The target is the bacterial glycine cleavage system H protein.

Target sequence: MPSPDDRRYLESHEWHKPEGDLITIGLSQFAVDELADVTYVEFTQAEGAIKAGESFGEIESVKATSDLYCGVDGTIVETNQQVIDNPALVNEDPFGSGWLIRVKPDAADAVEKLMAAEDYDKQAEG

Starting binder sequence: SAEEERFNTLRAALYKNIAELERALREGASRKEIKKIVYRGLSLARNLAAIDPRLRDLAERVEVSATRYRAGGNLDDAREVIRLAKQI

Predicted structure:
Amino acid sequence: MPSPDDRRYLESHEWHKPEGDLITIGLSQFAVDELADVTYVEFTQAEGAIKAGESFGEIESVKATSDLYCGVDGTIVETNQQVIDNPALVNEDPFGSGWLIRVKPDAADAVEKLMAAEDYDKQAEG
Amino acid sequence: SAEEERFNTLRAALYKNIAELERALREGASRKEIKKIVYRGLSLARNLAAIDPRLRDLAERVEVSATRYRAGGNLDDAREVIRLAKQI
């Protein structure tokens, strides 16, 4: 299944989707498949500054624990409380209701520097 | 079957989590660490109940105790999570 092309990707599998003046961040299907059943999600802060390459949280599954990385400079303005309360949402709908954080980017075109879906899919499959 | 294997994997992870919670309580771990283990346990119980509906009542009772632990930090609520999870 091709990854959605309405967003951009990190090599670490976090998608970054522009939605209005915010960027929503979550995990790709490849990341979710590698993790298996997600059991715990924690965010380092509910709001505040974040830099590209910086971890915004941690995700645990029955198989693994992984850090979650932000690909843009900006300000975290929202974390998904539903995922904290029910981590299985990450497995059930990784591109939708399983979103993780929303960031107000410092630069309006911040996402343009990240991988397009086609290039991401080649790297993730490869 | 793949569903049976997933159930067995989740149940094994639940029992490993129970042991971790017992150790954390015995050793006086931080409230933050105990909360993490309690909520991982709840997530495991919910996933098991999604596969086997006979576990729904137990998972709901685990949720009640886990939620009380988060709100108040009373170790008796964490012990109740253990007692209920062992019935799964």

All structures and binding effects described here are computed, and none has been measured.

The first mutant changes K to E at position 35, in the binder's second helix, where the lysine makes no lasting contact with the target. The calculation favors it, and it becomes the running best. The glutamate makes no lasting contact either, so the contacts do not explain the gain.

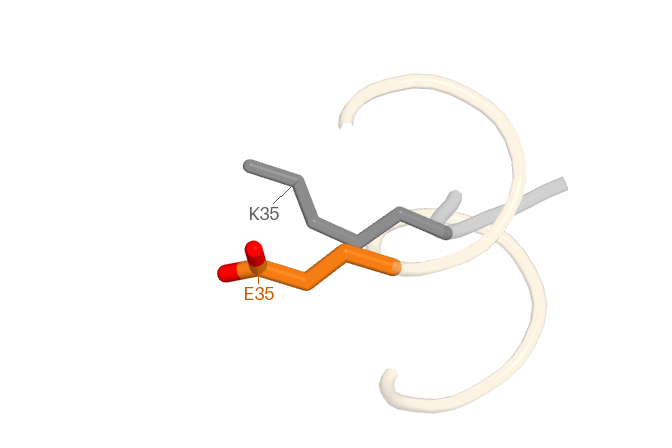
K to E at binder position 35, with the old side chain gray and the new one orange; target residues, blue in these close-ups, are too distant to appear here. Throughout, dashed lines are the polar contacts of just the one model drawn; some don't hold up in repeat predictions, and the text doesn't count them.

The next mutant pairs S to V at position 43 with R to G at position 70. S43 rests against target T39 and hydrogen-bonds to its backbone, while R70, in the third helix, forms a salt bridge with target D85. This is a poorer predicted binder and is set aside. Valine touches target T39 and P87, and binder Y39 gains contacts with target Y40, I84 and D85. These apparently fail to repay the lost hydrogen bond and salt bridge.

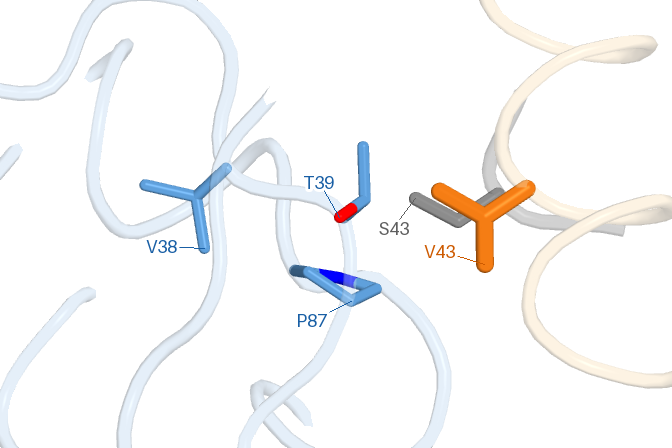
S to V at binder position 43, with target V38, T39 and P87.

Two mutations in the second helix follow: K to E at position 32, which grazes target E42, and L to N at position 44, which lies against target T39. The pair is disfavored by the calculation. Binder E32 has no steady partner, and N44 only brushes the threonine. Weaker nonpolar packing or an acid near target E42 could be responsible.

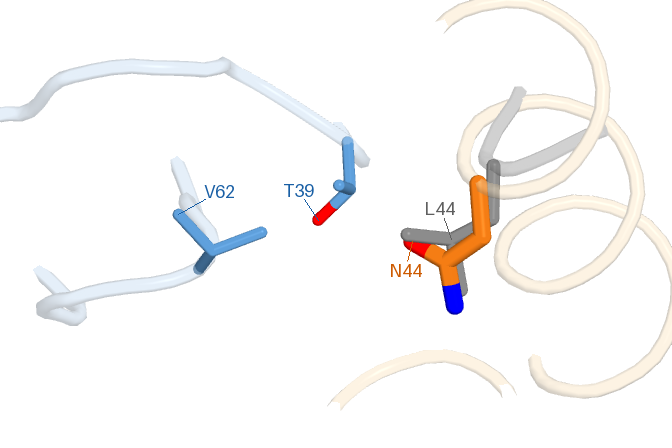
L to N at binder position 44, with target T39 and V62.

R to S at position 6, in the first helix, comes with R to M at position 70. These arginines form salt bridges with target D37 and D85, respectively. The result is a much poorer predicted binder, with no reliable placement on the target. Neither replacement is charged, so losing one or both bridges is the likely cause.

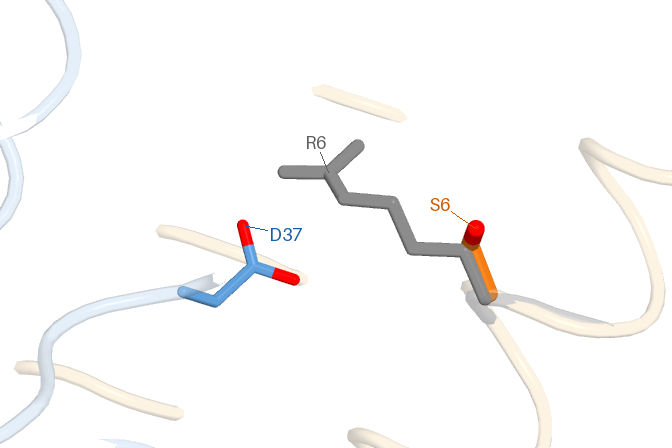
R to S at binder position 6, overlaid on the earlier design's pose, with target D37.

Another mutant combines L to M at position 10 with K to E at position 36. The leucine sits against target D37 and the lysine against target Y40. The calculation strongly disfavors it and finds no dependable binding arrangement. Reversing a charge near the target's glutamates may cause repulsion, though the methionine could also contribute.

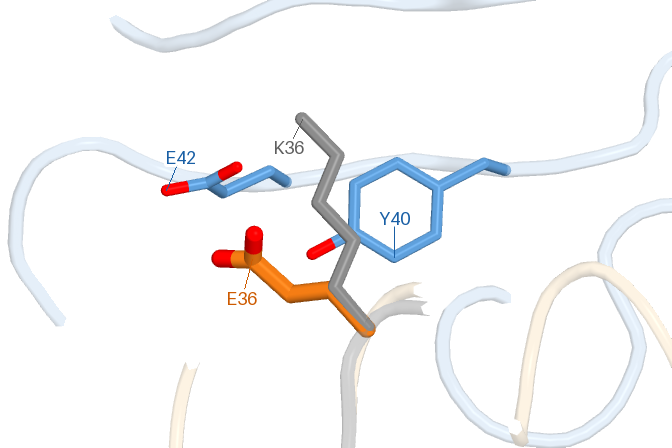
K to E at binder position 36, overlaid on the earlier design's pose, with target Y40 and E42.

Next come R to M at position 40 and L to M at position 44. Binder R40 forms a salt bridge with target E60, and L44 contacts target T39. This mutant is a far poorer predicted binder. M40 lies against target Y40 and E60, M44 keeps the threonine contact, and binder K36 pairs with target E58. With the packing preserved, the missing charge at position 40 is the leading suspect.

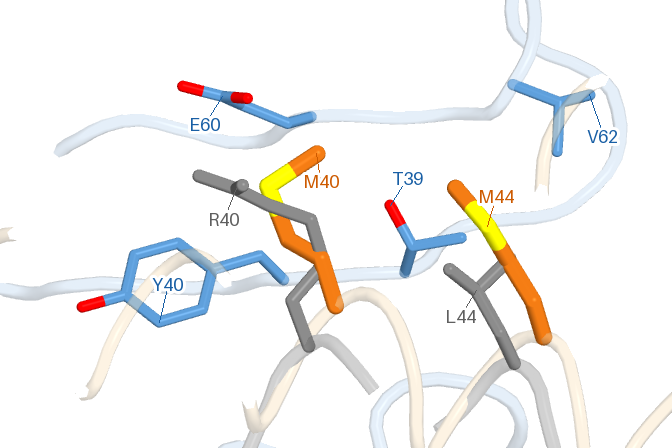
R to M at binder position 40 and L to M at 44, with target T39, Y40, E60 and V62.

A single mutation, R to W at position 70, replaces the arginine paired with target D85. It is heavily disfavored by the calculation, and the binder's placement becomes uncertain. Every replacement tried here removes the positive charge and accompanies a setback, which suggests that the salt bridge matters. Tryptophan's bulk may add to the cost.

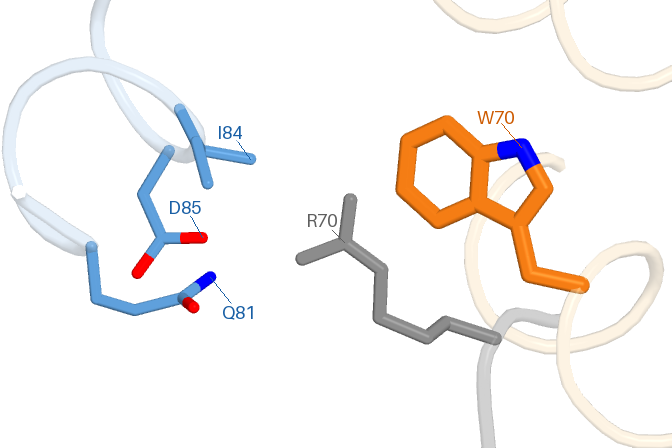
R to W at binder position 70, with target Q81, I84 and D85.

L to F at position 10 and K to A at position 36 alter the side chains resting on target D37 and Y40, respectively. A much poorer predicted binder results, again without a trustworthy model of the complex. The ring may fit badly, or alanine may be too short to cover the tyrosine. Because these positions change together both times, their effects cannot be separated.

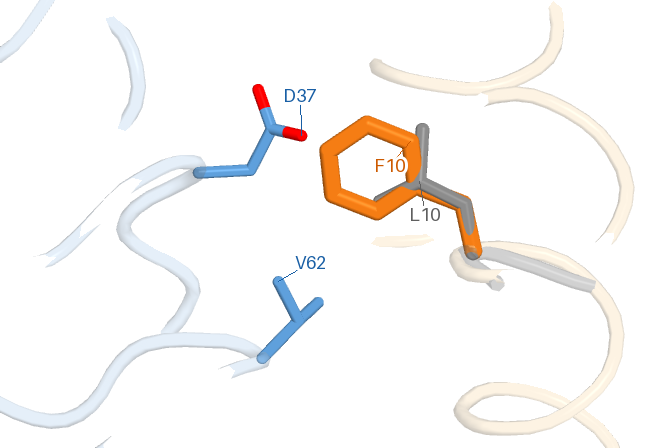
L to F at binder position 10, overlaid on the earlier design's pose, with target D37 and V62.

The following mutant carries N to F at position 47 and L to A at position 48, both in the second helix. N47 lightly touches target D37, V38 and A88, while L48 has no regular target contact. The calculation strongly favors the pair, which joins E35 in the new running best. F47 packs against all the residues that asparagine only skimmed, and binder Y39 settles against target Y40. A48 stays out of contact. The ring plausibly fills a partly nonpolar patch, although this mutant alone cannot divide the credit.

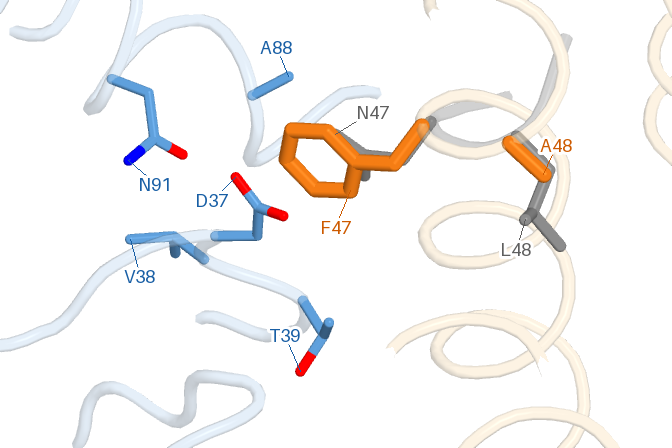
N to F at binder position 47 and L to A at 48, with target D37, V38, T39, A88 and N91.

R to E at position 31 reverses the charge of a binder residue with no steady target partner. The calculation is essentially indifferent, and the running best stays as it is. The glutamate also makes no contact, so charge at this spot seems to matter little.

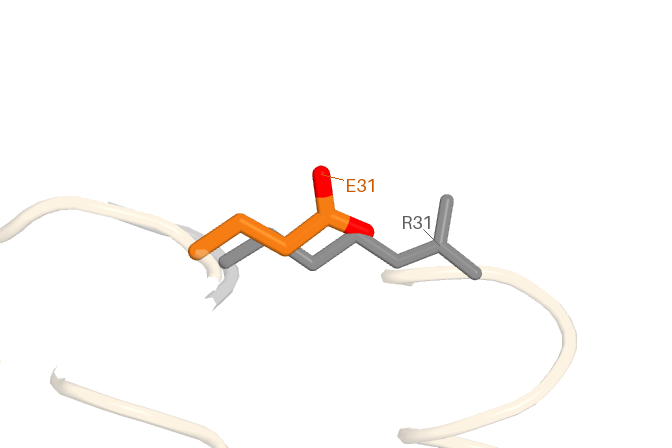
R to E at binder position 31, with no target residue near enough to draw.

R to Y at position 6 replaces the arginine that pairs with target D37. This mutant is a far poorer predicted binder. Tyrosine hydrogen-bonds to the same aspartate, but a neutral hydroxyl appears to be a weak substitute for a positive charge. That reading also fits the earlier mutant carrying serine here.

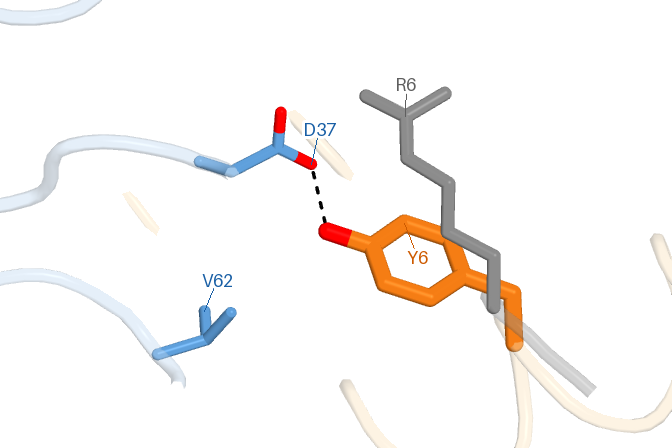
R to Y at binder position 6, with target D37 and V62.

G to L at position 41, in the second helix, is tested with E to R at position 60, in the third. Neither binder residue is in steady touch with the target. The calculation disfavors the combination. The new side chains do not engage the target either, so the contacts offer no explanation.

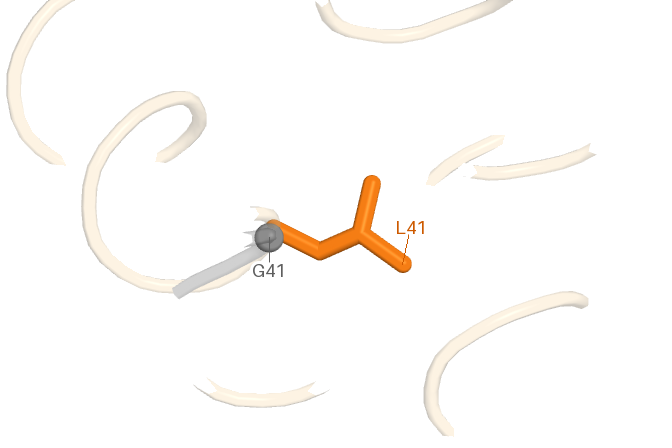
G to L at binder position 41, with no target residue near enough to draw.

F to Q at position 47 exchanges the ring lying on target D37, V38 and A88 for a polar side chain. The mutant is strongly disfavored by the calculation. Glutamine still contacts target D37 and A88 and hydrogen-bonds to the backbone of V38. Binder T9 now touches target V62, while binder Y39 leaves target Y40. Since both asparagine and glutamine accompany poorer results, this patch probably prefers a broad hydrophobic face to an amide.

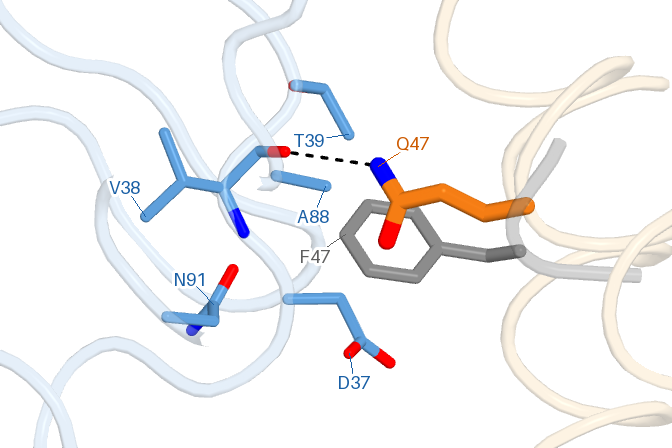
F to Q at binder position 47, with target D37, V38, T39, A88 and N91.

The next pair is K to R at position 32 and R to N at position 40, whose original side chains form salt bridges with target E42 and E60, respectively. It makes a much poorer predicted binder. R32 keeps its bridge, but N40 hydrogen-bonds to target T39 instead, and the binder shifts on the target. Losing the link to target E60 is the more likely cause.

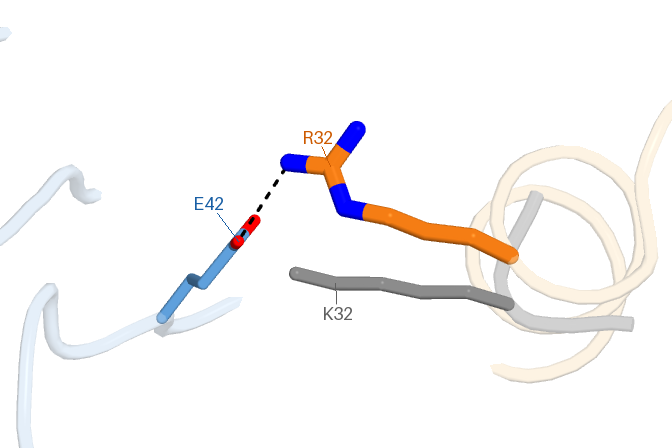
K to R at binder position 32, with target E42.

R to P at position 40 changes that same partner of target E60 on its own. The calculation strongly disfavors it and cannot place the binder reliably. Proline lacks the charge, as methionine and asparagine do, and it probably also distorts the helix, having no backbone NH to donate a hydrogen bond.

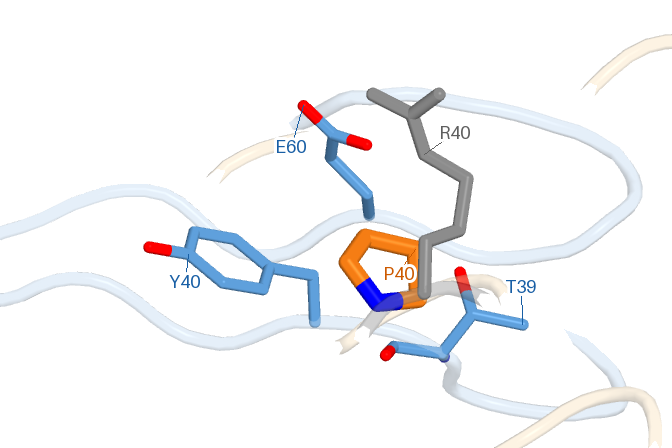
R to P at binder position 40, overlaid on the earlier design's pose, with target T39, Y40 and E60.

Y to W at position 39 is combined with A to E at position 50, both in the second helix. Binder Y39 lies against target Y40, and A50 has no lasting target contact. This is a better predicted binder and takes over as the running best. W39 packs against target Y40 and D85 and hydrogen-bonds to the backbone of I84 and D85, while binder E35 gains a hydrogen bond to target Y40. E50 sits near the like charge of target E92. The larger ring with its NH donor is thus the more plausible source of the gain, though neither mutation is tested alone.

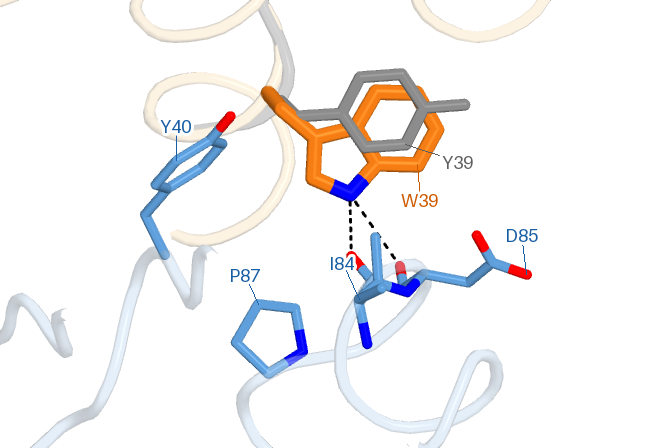
Y to W at binder position 39, with target Y40, I84, D85 and P87.

R to L at position 46 replaces an arginine that hydrogen-bonds to the backbone of target D85. The mutant is disfavored by the calculation and is not kept. Leucine makes no steady contact, presumably because it is shorter and its side chain cannot donate a hydrogen bond.

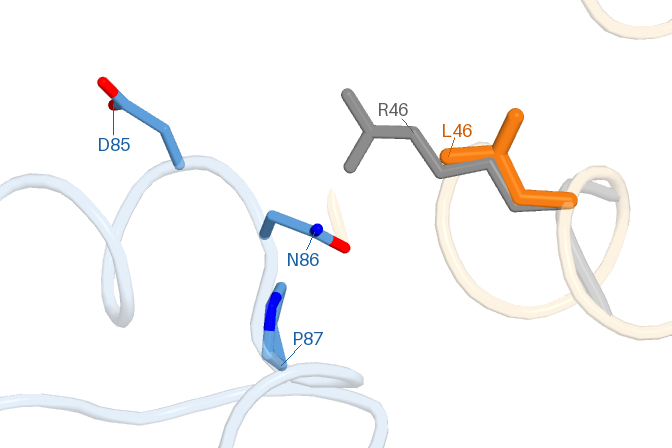
R to L at binder position 46, with target D85, N86 and P87.

The best design overall carries K to E at position 35, Y to W at 39, N to F at 47, L to A at 48 and A to E at 50. It is a far better predicted binder than the start, and its interface is modelled with confidence.

Final binder sequence: SAEEERFNTLRAALYKNIAELERALREGASRKEIEKIVWRGLSLARFAAEIDPRLRDLAERVEVSATRYRAGGNLDDAREVIRLAKQI

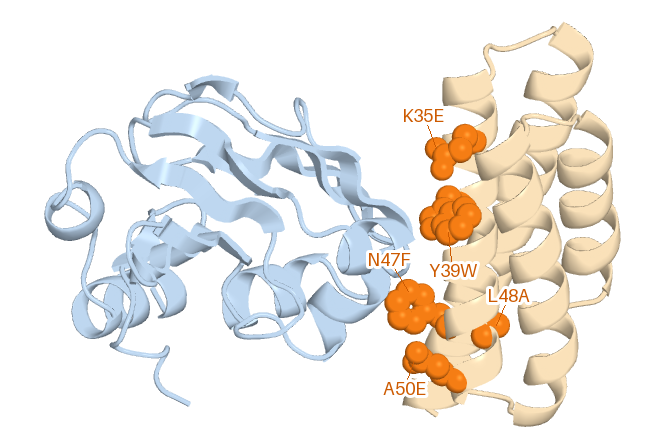
The final complex, with the target pale blue, the binder pale orange and side chains that differ from the start as orange spheres.

Against this acidic surface, the predictions favor positive side chains placed opposite specific acids: binder R6 with target D37, binder R40 with target E60 and binder R70 with target D85. They also favor aromatic packing from the second helix, most clearly binder F47 on target D37, V38 and A88, and probably binder W39 between target Y40 and D85. Binder R46 supplies a useful hydrogen bond to the target backbone. Binder L10, K32, K36, S43 and L44 also look worth keeping, though they are only ever mutated in pairs.

The predictions argue against trading the bridging arginines for neutral residues, even ones that still pack or hydrogen-bond, and against an amide at position 47 or proline within the second helix. Acids are accepted at binder positions 31, 35 and 50, but look risky at 32 and 36, which face the target's glutamates.